# Side-chain replacements in an antibody Fv against a Xanthomonas DUF4189 protein

Target, a DUF4189 domain-containing protein: MPPDQSAQQQASRPLGKWIKTWGAVAMGEVGLARDYGVSTGKLSKKEAEQDALARCSKNGAANCQVGLAYFNQCVAVGEPQVEGRPDLMGTVSFNGEGSLEKAISSAQAGCEKKNPQNSCKVIYKACTDQVFKKF

Starting Fv: VH: QVQLVQSGAEVKKPGSSVKVSCKASGGNFKFWNISWVRQAPGQGLEWMGSISVKKDITNYAQKFQGRVTITADESTSTAYMELSSLRSEDTAVYYCARIKFAILSHWGQGTLVTVSS VL: DIQMTQSPSSVSASVGDRVTITCRASQGVGDYLNWYQQKPGKAPKLLIYAVDYLLSGVPSRFSGSGSGTDFTLTISSLQPEDFATYYCQQSYSGYTFGQGTKVEIK

The two are predicted to dock like this:
Amino acid sequence: MPPDQSAQQQASRPLGKWIKTWGAVAMGEVGLARDYGVSTGKLSKKEAEQDALARCSKNGAANCQVGLAYFNQCVAVGEPQVEGRPDLMGTVSFNGEGSLEKAISSAQAGCEKKNPQNSCKVIYKACTDQVFKKF
Amino acid sequence: QVQLVQSGAEVKKPGSSVKVSCKASGGNFKFWNISWVRQAPGQGLEWMGSISVKKDITNYAQKFQGRVTITADESTSTAYMELSSLRSEDTAVYYCARIKFAILSHWGQGTLVTVSS
Amino acid sequence: DIQMTQSPSSVSASVGDRVTITCRASQGVGDYLNWYQQKPGKAPKLLIYAVDYLLSGVPSRFSGSGSGTDFTLTISSLQPEDFATYYCQQSYSGYTFGQGTKVEIK
Repeated sequence: MPPDQSAQQQASRPLGKWIKTWGAVAMGEVGLARDYGVSTGKLSKKEAEQDALARCSKNGAANCQVGLAYFNQCVAVGEPQVEGRPDLMGTVSFNGEGSLEKAISSAQAGCEKKNPQNSCKVIYKACTDQVFKKF
Repeated sequence: QVQLVQSGAEVKKPGSSVKVSCKASGGNFKFWNISWVRQAPGQGLEWMGSISVKKDITNYAQKFQGRVTITADESTSTAYMELSSLRSEDTAVYYCARIKFAILSHWGQGTLVTVSS
Repeated sequence: DIQMTQSPSSVSASVGDRVTITCRASQGVGDYLNWYQQKPGKAPKLLIYAVDYLLSGVPSRFSGSGSGTDFTLTISSLQPEDFATYYCQQSYSGYTFGQGTKVEIK
């Protein structure tokens, strides 16, 4: 049941509310390497994607694409390896989950499934933060 | 799975032009770079040029500058190579290939172009 | 354009032999050096990229080495399926190939 409004003038008024946010990871190519742009704490999917793409391209990476946009959750990125170095011909796995631990294990497993001849390394992990917005 | 499927063999007369197609699948073609490479009978591989599909920027080997035109159509996921003013020495198998990290990672099956009088 | 020169143009070898193919660039190409295998009537296949990265699924008897202008492909113990033509290719400026090295049965 909602609280009685007649008591509200005496009770503390909420100063604002916590807003769930977006993050994104973009990936591109710089010579013989992958490069990434990451974004967190954004109020829309479009803003997170655009920020991630801008960050990816700022360092000169070509063909930047969003790998994953994620909302109020965690992400991890699994990268296939060959002899301790990134395998450029392999497929990167982007995984969002409700917890960081699940995101990490999903990225590891997803990367191994996509790259059965490789070991995989989680190279990025993060969770979105909520931001406080005053009334 | 990345695949590149090329148009069929062609027979051309000297002085004419040929346009070979290369249909891509298994990825986001907009973000691909495509290279064209030819091989005359019994000879080695010869790079002709490349295109960045998204940027619509081409780079041609000096030998082919002025005779080759490389284009791409995002709506059909297809790259094209057109070679003009054909000569008998242009008889070759023409390959398209995807460029990934400056590496020709995936190749089409090849298209034989025969130029004869 | 950068010129790529392979040596030898052909080699006649027996199963089990060690085969070495060299590739020289007309100027430095950094790590932008790749190796391809081609069998008759087939498109080339990538074997090694960035000088010494062995593509997944390529047998470990293949290896690459070198730097700057001088590069080498080595087959440590030749197998029957390795009789083919091998090409080096630079991708520092354009995408130019060596003339190829045919590995034949002796």

The site comprised target residues G28–R34, A62–Q65 and a loop region spanning V82–G90, with Q117 at its edge. Heavy-chain F101 lay against target E29, A33, R34 and L88, while light-chain D52 formed a salt bridge with target R85. Numbering is sequential along each chain. All structures and binding changes were computational predictions, not measurements.

## 1. Heavy-chain 31, light-chain 32 and 52

This mutant combined F to M at heavy-chain position 31 with Y to W at light-chain position 32 and D to S at light-chain position 52. Relative to the starting Fv, the initial working design, predicted affinity was greatly lowered.

Heavy-chain F31 had rested against target N63 and Q65, and light-chain Y32 against target G31 and L32. The mutant could not be placed reliably. Removing the charge opposite target R85 may have contributed.

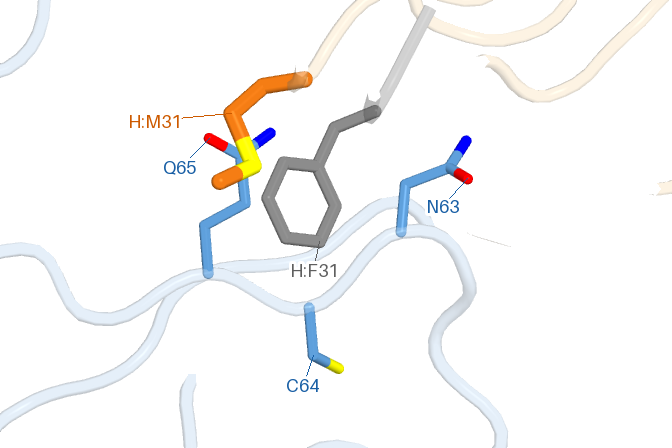
F to M at heavy-chain position 31, with the old side chain gray, the new one orange, and target N63, C64 and Q65 blue. Dashes in these pictures mark polar contacts in a single prediction; the text goes by what most predictions agree on, which may be fewer bonds.

## 2. Light-chain 32, 53 and 56

An Fv with light-chain replacements Y to S at position 32, Y to D at 53 and S to V at 56 fell far short of the working design in predicted binding.

The tyrosines had covered target G31 and L32, and V82 and R85, respectively; the serine had only grazed target Q117. No dependable pose emerged, but losing both rings plausibly removed useful packing.

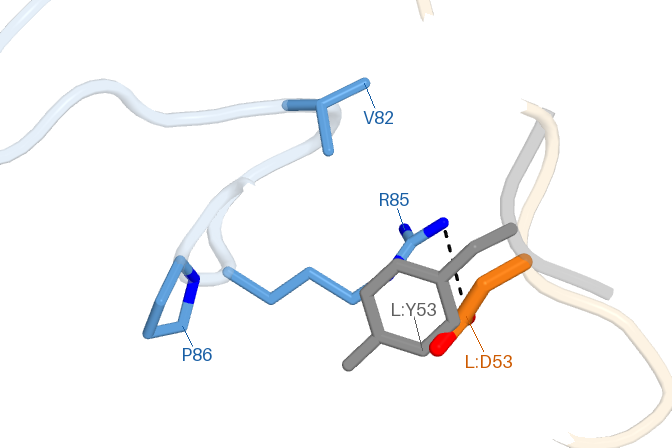
Y to D at light-chain position 53, with target V82, R85 and P86.

## 3. Heavy-chain 31 and 105, light-chain 53

Heavy-chain F to Y at position 31 and S to I at 105, with light-chain Y to D at 53, were predicted to reduce affinity. The working design was kept.

Heavy-chain Y31 shifted to target L53 and C64, and heavy-chain I105 packed against target M89. Light-chain D53 traded packing against target V82 and R85 for a salt bridge to R85, while light-chain Y49 lost its hydrogen bond to the target L88 backbone. Charge pairing may have been a poor substitute for the ring.

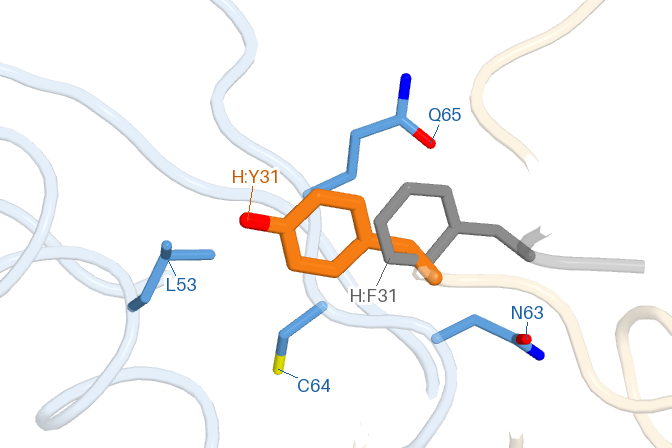
F to Y at heavy-chain position 31, with target L53 and N63–Q65.

## 4. Heavy-chain 33 and 100, light-chain 53

Heavy-chain N to T at position 33 and K to R at 100, plus light-chain Y to F at 53, were compared with the working design. The predicted advantage went to the mutant, which replaced it.

In CDR-H1, T33 turned a marginal contact with target N63 into a hydrogen bond, although heavy-chain F31 lost its packing there. Heavy-chain R100 hydrogen-bonded to the target L88 backbone but approached the like-charged target R34. Light-chain F53 extended the ring's packing to target P86 and D87. No replacement could be credited alone.

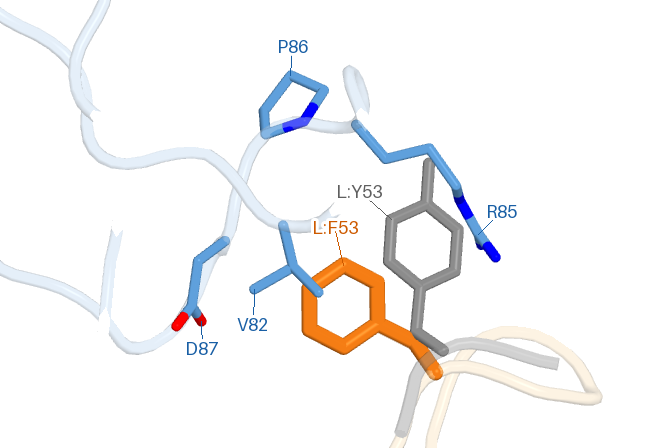
Y to F at light-chain position 53, with target V82 and R85–D87.

## 5. Heavy-chain 31 and 101, light-chain 32

When heavy-chain F to K at position 31 and F to Y at 101 were introduced with light-chain Y to F at 32, predicted affinity fell sharply.

Both aromatic replacements preserved their contacts, with heavy-chain Y101 adding a hydrogen bond to target R34. Heavy-chain K31 hydrogen-bonded to target N63 and C64. However, heavy-chain T33 and R100 lost their bonds to target N63 and L88. These exchanges did not readily explain so large a decline.

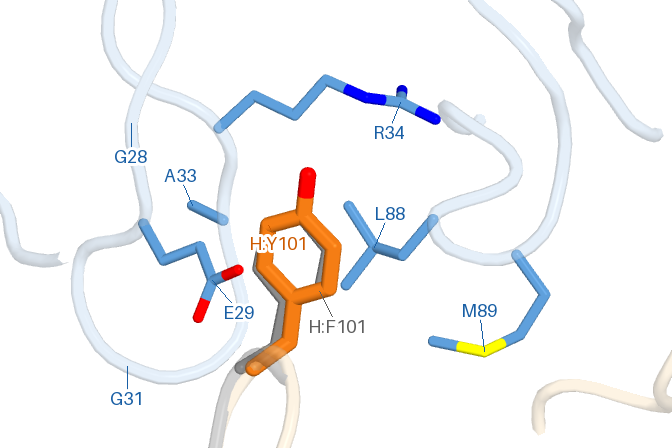
F to Y at heavy-chain position 101, with target E29, A33, R34 and L88.

## 6. Heavy-chain 33 and 101, light-chain 52

The working design was altered by heavy-chain T to S at position 33 and F to I at 101, and light-chain D to Y at 52. Its modelled grip loosened greatly.

The mutant's position remained uncertain. Branched isoleucine may have fitted poorly where a flat ring had met target A33, R34 and L88, and tyrosine could not reproduce the salt bridge to target R85.

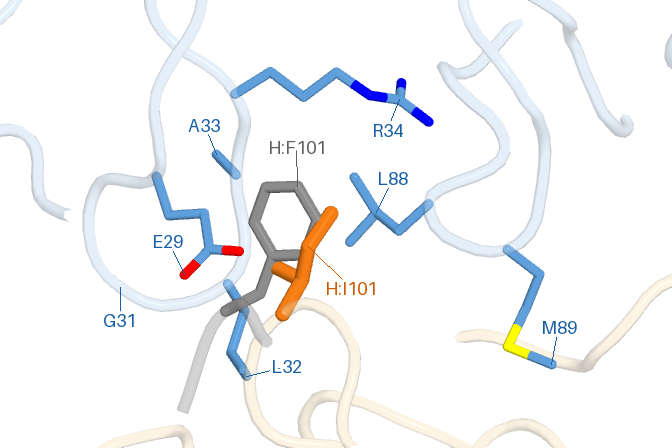
F to I at heavy-chain position 101, with target E29, A33, R34 and L88.

## 7. Heavy-chain 101 and 103, light-chain 56

This mutant joined heavy-chain F to R at position 101 and I to M at 103 with light-chain S to L at 56. Predicted affinity was far below that of the working design.

Heavy-chain I103 had leaned on target M89, and light-chain S56 had been peripheral. No reliable complex was obtained. Arginine at heavy-chain 101 might have paired with target E29, but risked burying charge near target R34 and L88.

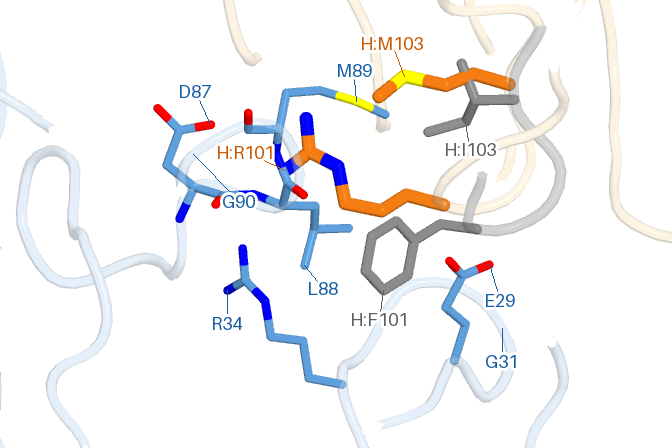
Heavy-chain F to R at position 101 and I to M at 103, overlaid on the earlier pose, with target E29, R34, L88 and M89.

## 8. Heavy-chain 31 and 33, light-chain 32

An Fv carrying heavy-chain F to W at position 31 and T to R at 33, with light-chain Y to S at 32, substantially underperformed the working design in predicted binding.

Heavy-chain R33 lay against target A62, giving up the hydrogen bond to target N63, and light-chain S32 only brushed target L32. Broader packing by heavy-chain W31 and a new salt bridge from heavy-chain R100 to target E29 apparently did not compensate.

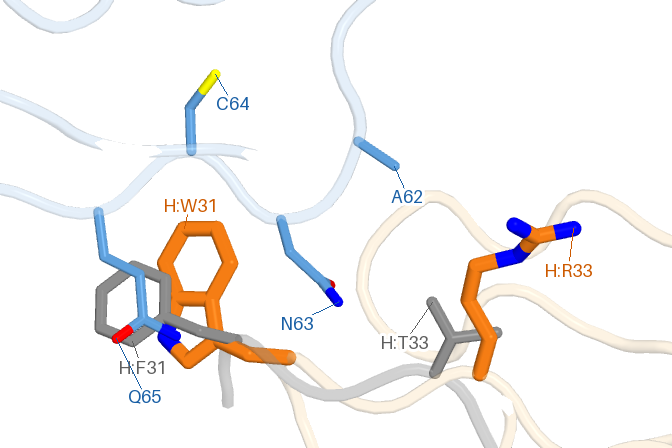
Heavy-chain F to W at position 31 and T to R at 33, with target A62–Q65.

## 9. Heavy-chain 52 and 57, light-chain 30

Heavy-chain S to Q at position 52 and I to T at 57, with light-chain G to D at 30, were predicted to enhance affinity and were carried forward.

Only Q52, in CDR-H2, reached the target, grazing A62. Heavy-chain R100 no longer lay near target R34, possibly easing repulsion, but lost its hydrogen bond to target L88; light-chain Y49 lost its bond to target D87. The contacts left the gain largely unexplained.

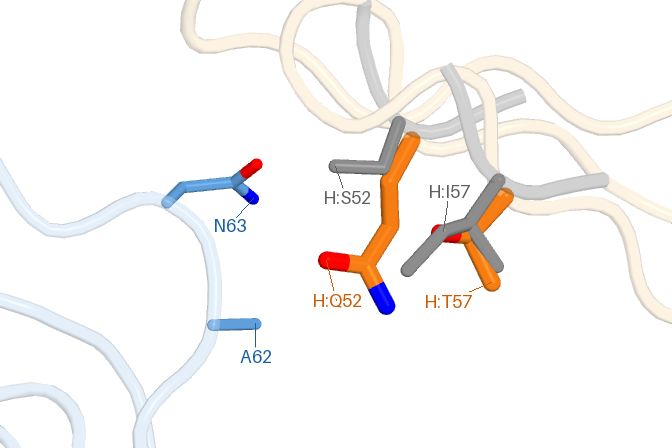
Heavy-chain S to Q at position 52 and I to T at 57, with target A62 and N63.

## 10. Heavy-chain 31, 32 and 101

Heavy-chain F to Q at position 31, W to T at 32 and F to Q at 101 were set against the working design, which held a large predicted advantage.

Heavy-chain F31 had covered target C64 and Q65, and heavy-chain W32 had skimmed target N63. The mutant's binding mode was unresolved. Making these residues and heavy-chain F101 polar probably sacrificed nonpolar packing.

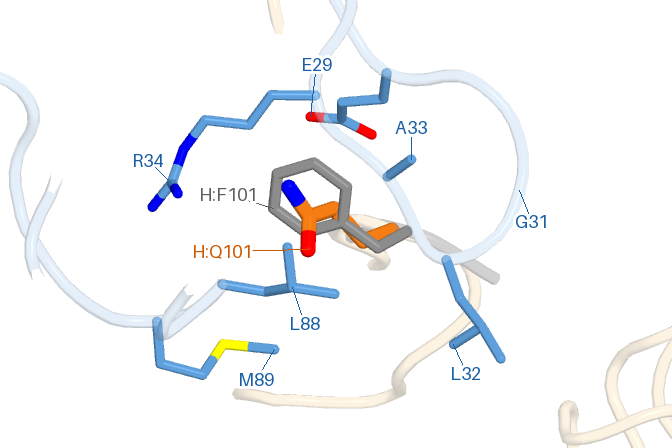
F to Q at heavy-chain position 101, overlaid on the earlier pose, with target E29, A33, R34 and L88.

## 11. Heavy-chain 54, light-chain 92 and 93

When heavy-chain K to S at position 54 was introduced with light-chain Y to L at 92 and S to K at 93, predicted affinity rose. This mutant became the working design.

In CDR-H2, S54 lightly touched target N63, whereas lysine had made no lasting contact. Neither CDR-L3 position engaged the target steadily before or after, so the contacts offered no clear explanation.

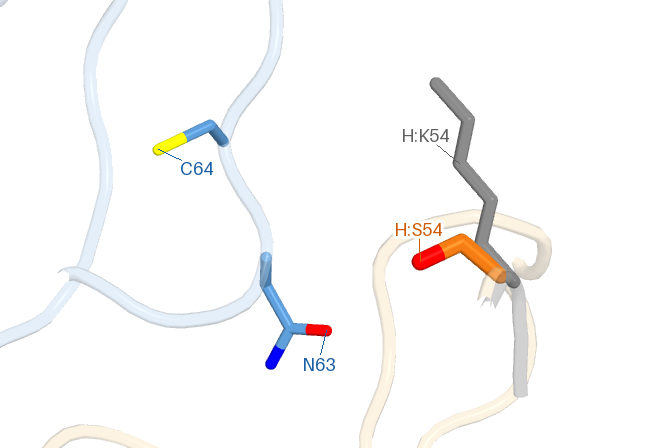
K to S at heavy-chain position 54, with target N63 and C64.

## 12. Heavy-chain 32 and 104, light-chain 31

The Fv was altered by heavy-chain W to M at position 32 and L to P at 104, and light-chain D to K at 31. Its modelled grip stayed about the same, and the working design was retained.

Heavy-chain 32 and light-chain 31 still only grazed target N63 and L32, respectively, and heavy-chain 104 remained without stable contact. This peripheral placement may explain why even a charge reversal was tolerated, although light-chain L55 lost its packing against target M89.

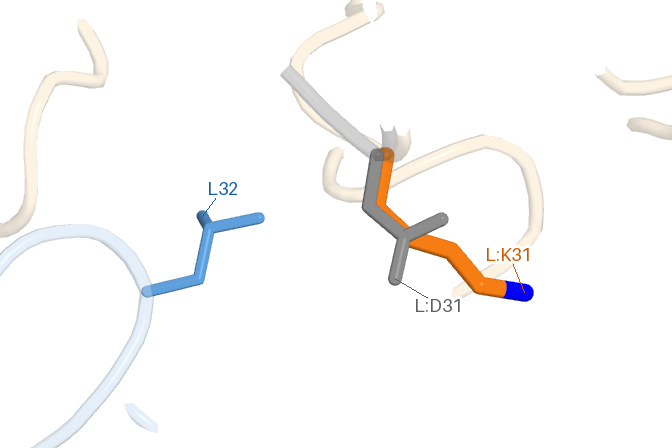
D to K at light-chain position 31, with target L32.

## 13. Heavy-chain 101, light-chain 50 and 52

This mutant combined heavy-chain F to S at position 101 with light-chain A to Q at 50 and D to W at 52. Predicted affinity was greatly lowered relative to the working design.

No trustworthy pose was found. Losing the CDR-H3 ring and the charge opposite target R85 were plausible causes, and glutamine may have crowded target L32 where alanine had fitted.

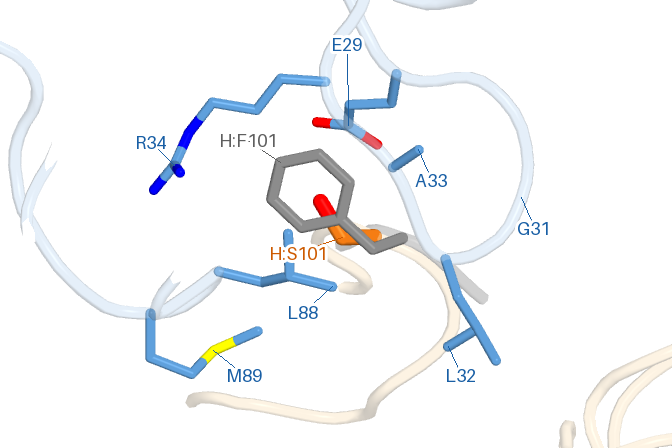
F to S at heavy-chain position 101, overlaid on the earlier pose, with target E29, A33, R34 and L88.

## 14. Heavy-chain 54 and 100, light-chain 53

An Fv carrying heavy-chain S to N at position 54 and R to K at 100, with light-chain F to Y at 53, roughly matched the working design in predicted binding and was not adopted.

Both heavy-chain positions made only glancing contacts before and after. Light-chain Y53 exchanged packing against target P86 and D87 for a hydrogen bond to target R85, possibly an even trade.

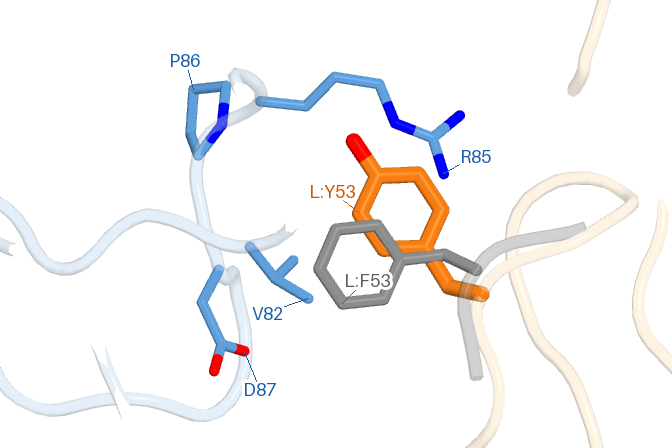
F to Y at light-chain position 53, with target V82 and R85–D87.

## What the target favored

Mutant 11, which included the replacements from mutants 4 and 9, was the best design, with a confidently modelled interface and far stronger predicted binding than the starting Fv.

Its sequence: VH: QVQLVQSGAEVKKPGSSVKVSCKASGGNFKFWTISWVRQAPGQGLEWMGSIQVSKDTTNYAQKFQGRVTITADESTSTAYMELSSLRSEDTAVYYCARIRFAILSHWGQGTLVTVSS VL: DIQMTQSPSSVSASVGDRVTITCRASQGVDDYLNWYQQKPGKAPKLLIYAVDFLLSGVPSRFSGSGSGTDFTLTISSLQPEDFATYYCQQSLKGYTFGQGTKVEIK

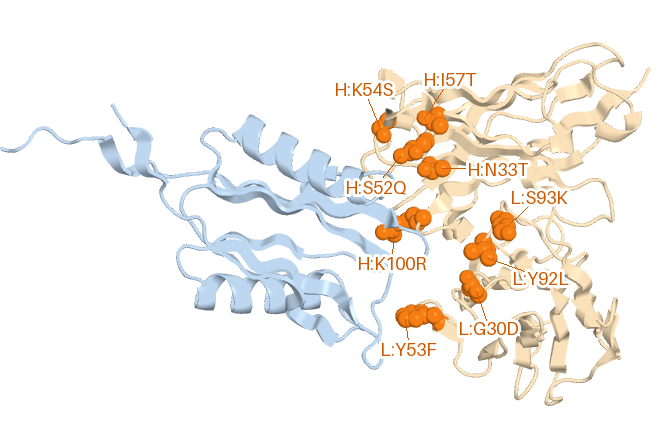
The final complex, with the target pale blue, the Fv pale orange and side chains differing from the start as orange spheres.

The predictions favored aromatic packing: heavy-chain F101 against target E29, A33, R34 and L88, heavy-chain F31 against target N63–Q65, and light-chain Y32 against target G31 and L32. Near target R85, they favored acidic light-chain D52 beside either F or Y at light-chain 53. Heavy-chain T33 and Q52 supplied hydrogen bonds to target N63 in the final model, while heavy-chain I103 and light-chain Y49, A50 and L55 covered the nonpolar target residues L32, L88 and M89.

Every mutant that replaced heavy-chain F31 or F101, or light-chain Y32 or D52, lost predicted affinity, as did both with aspartate at light-chain 53. Because replacements always came together, their individual effects remained inferences. Overall, the predictions favored varying the periphery while avoiding the loss of the salt bridge to target R85 and even conservative changes to heavy-chain F31, heavy-chain F101 or light-chain Y32.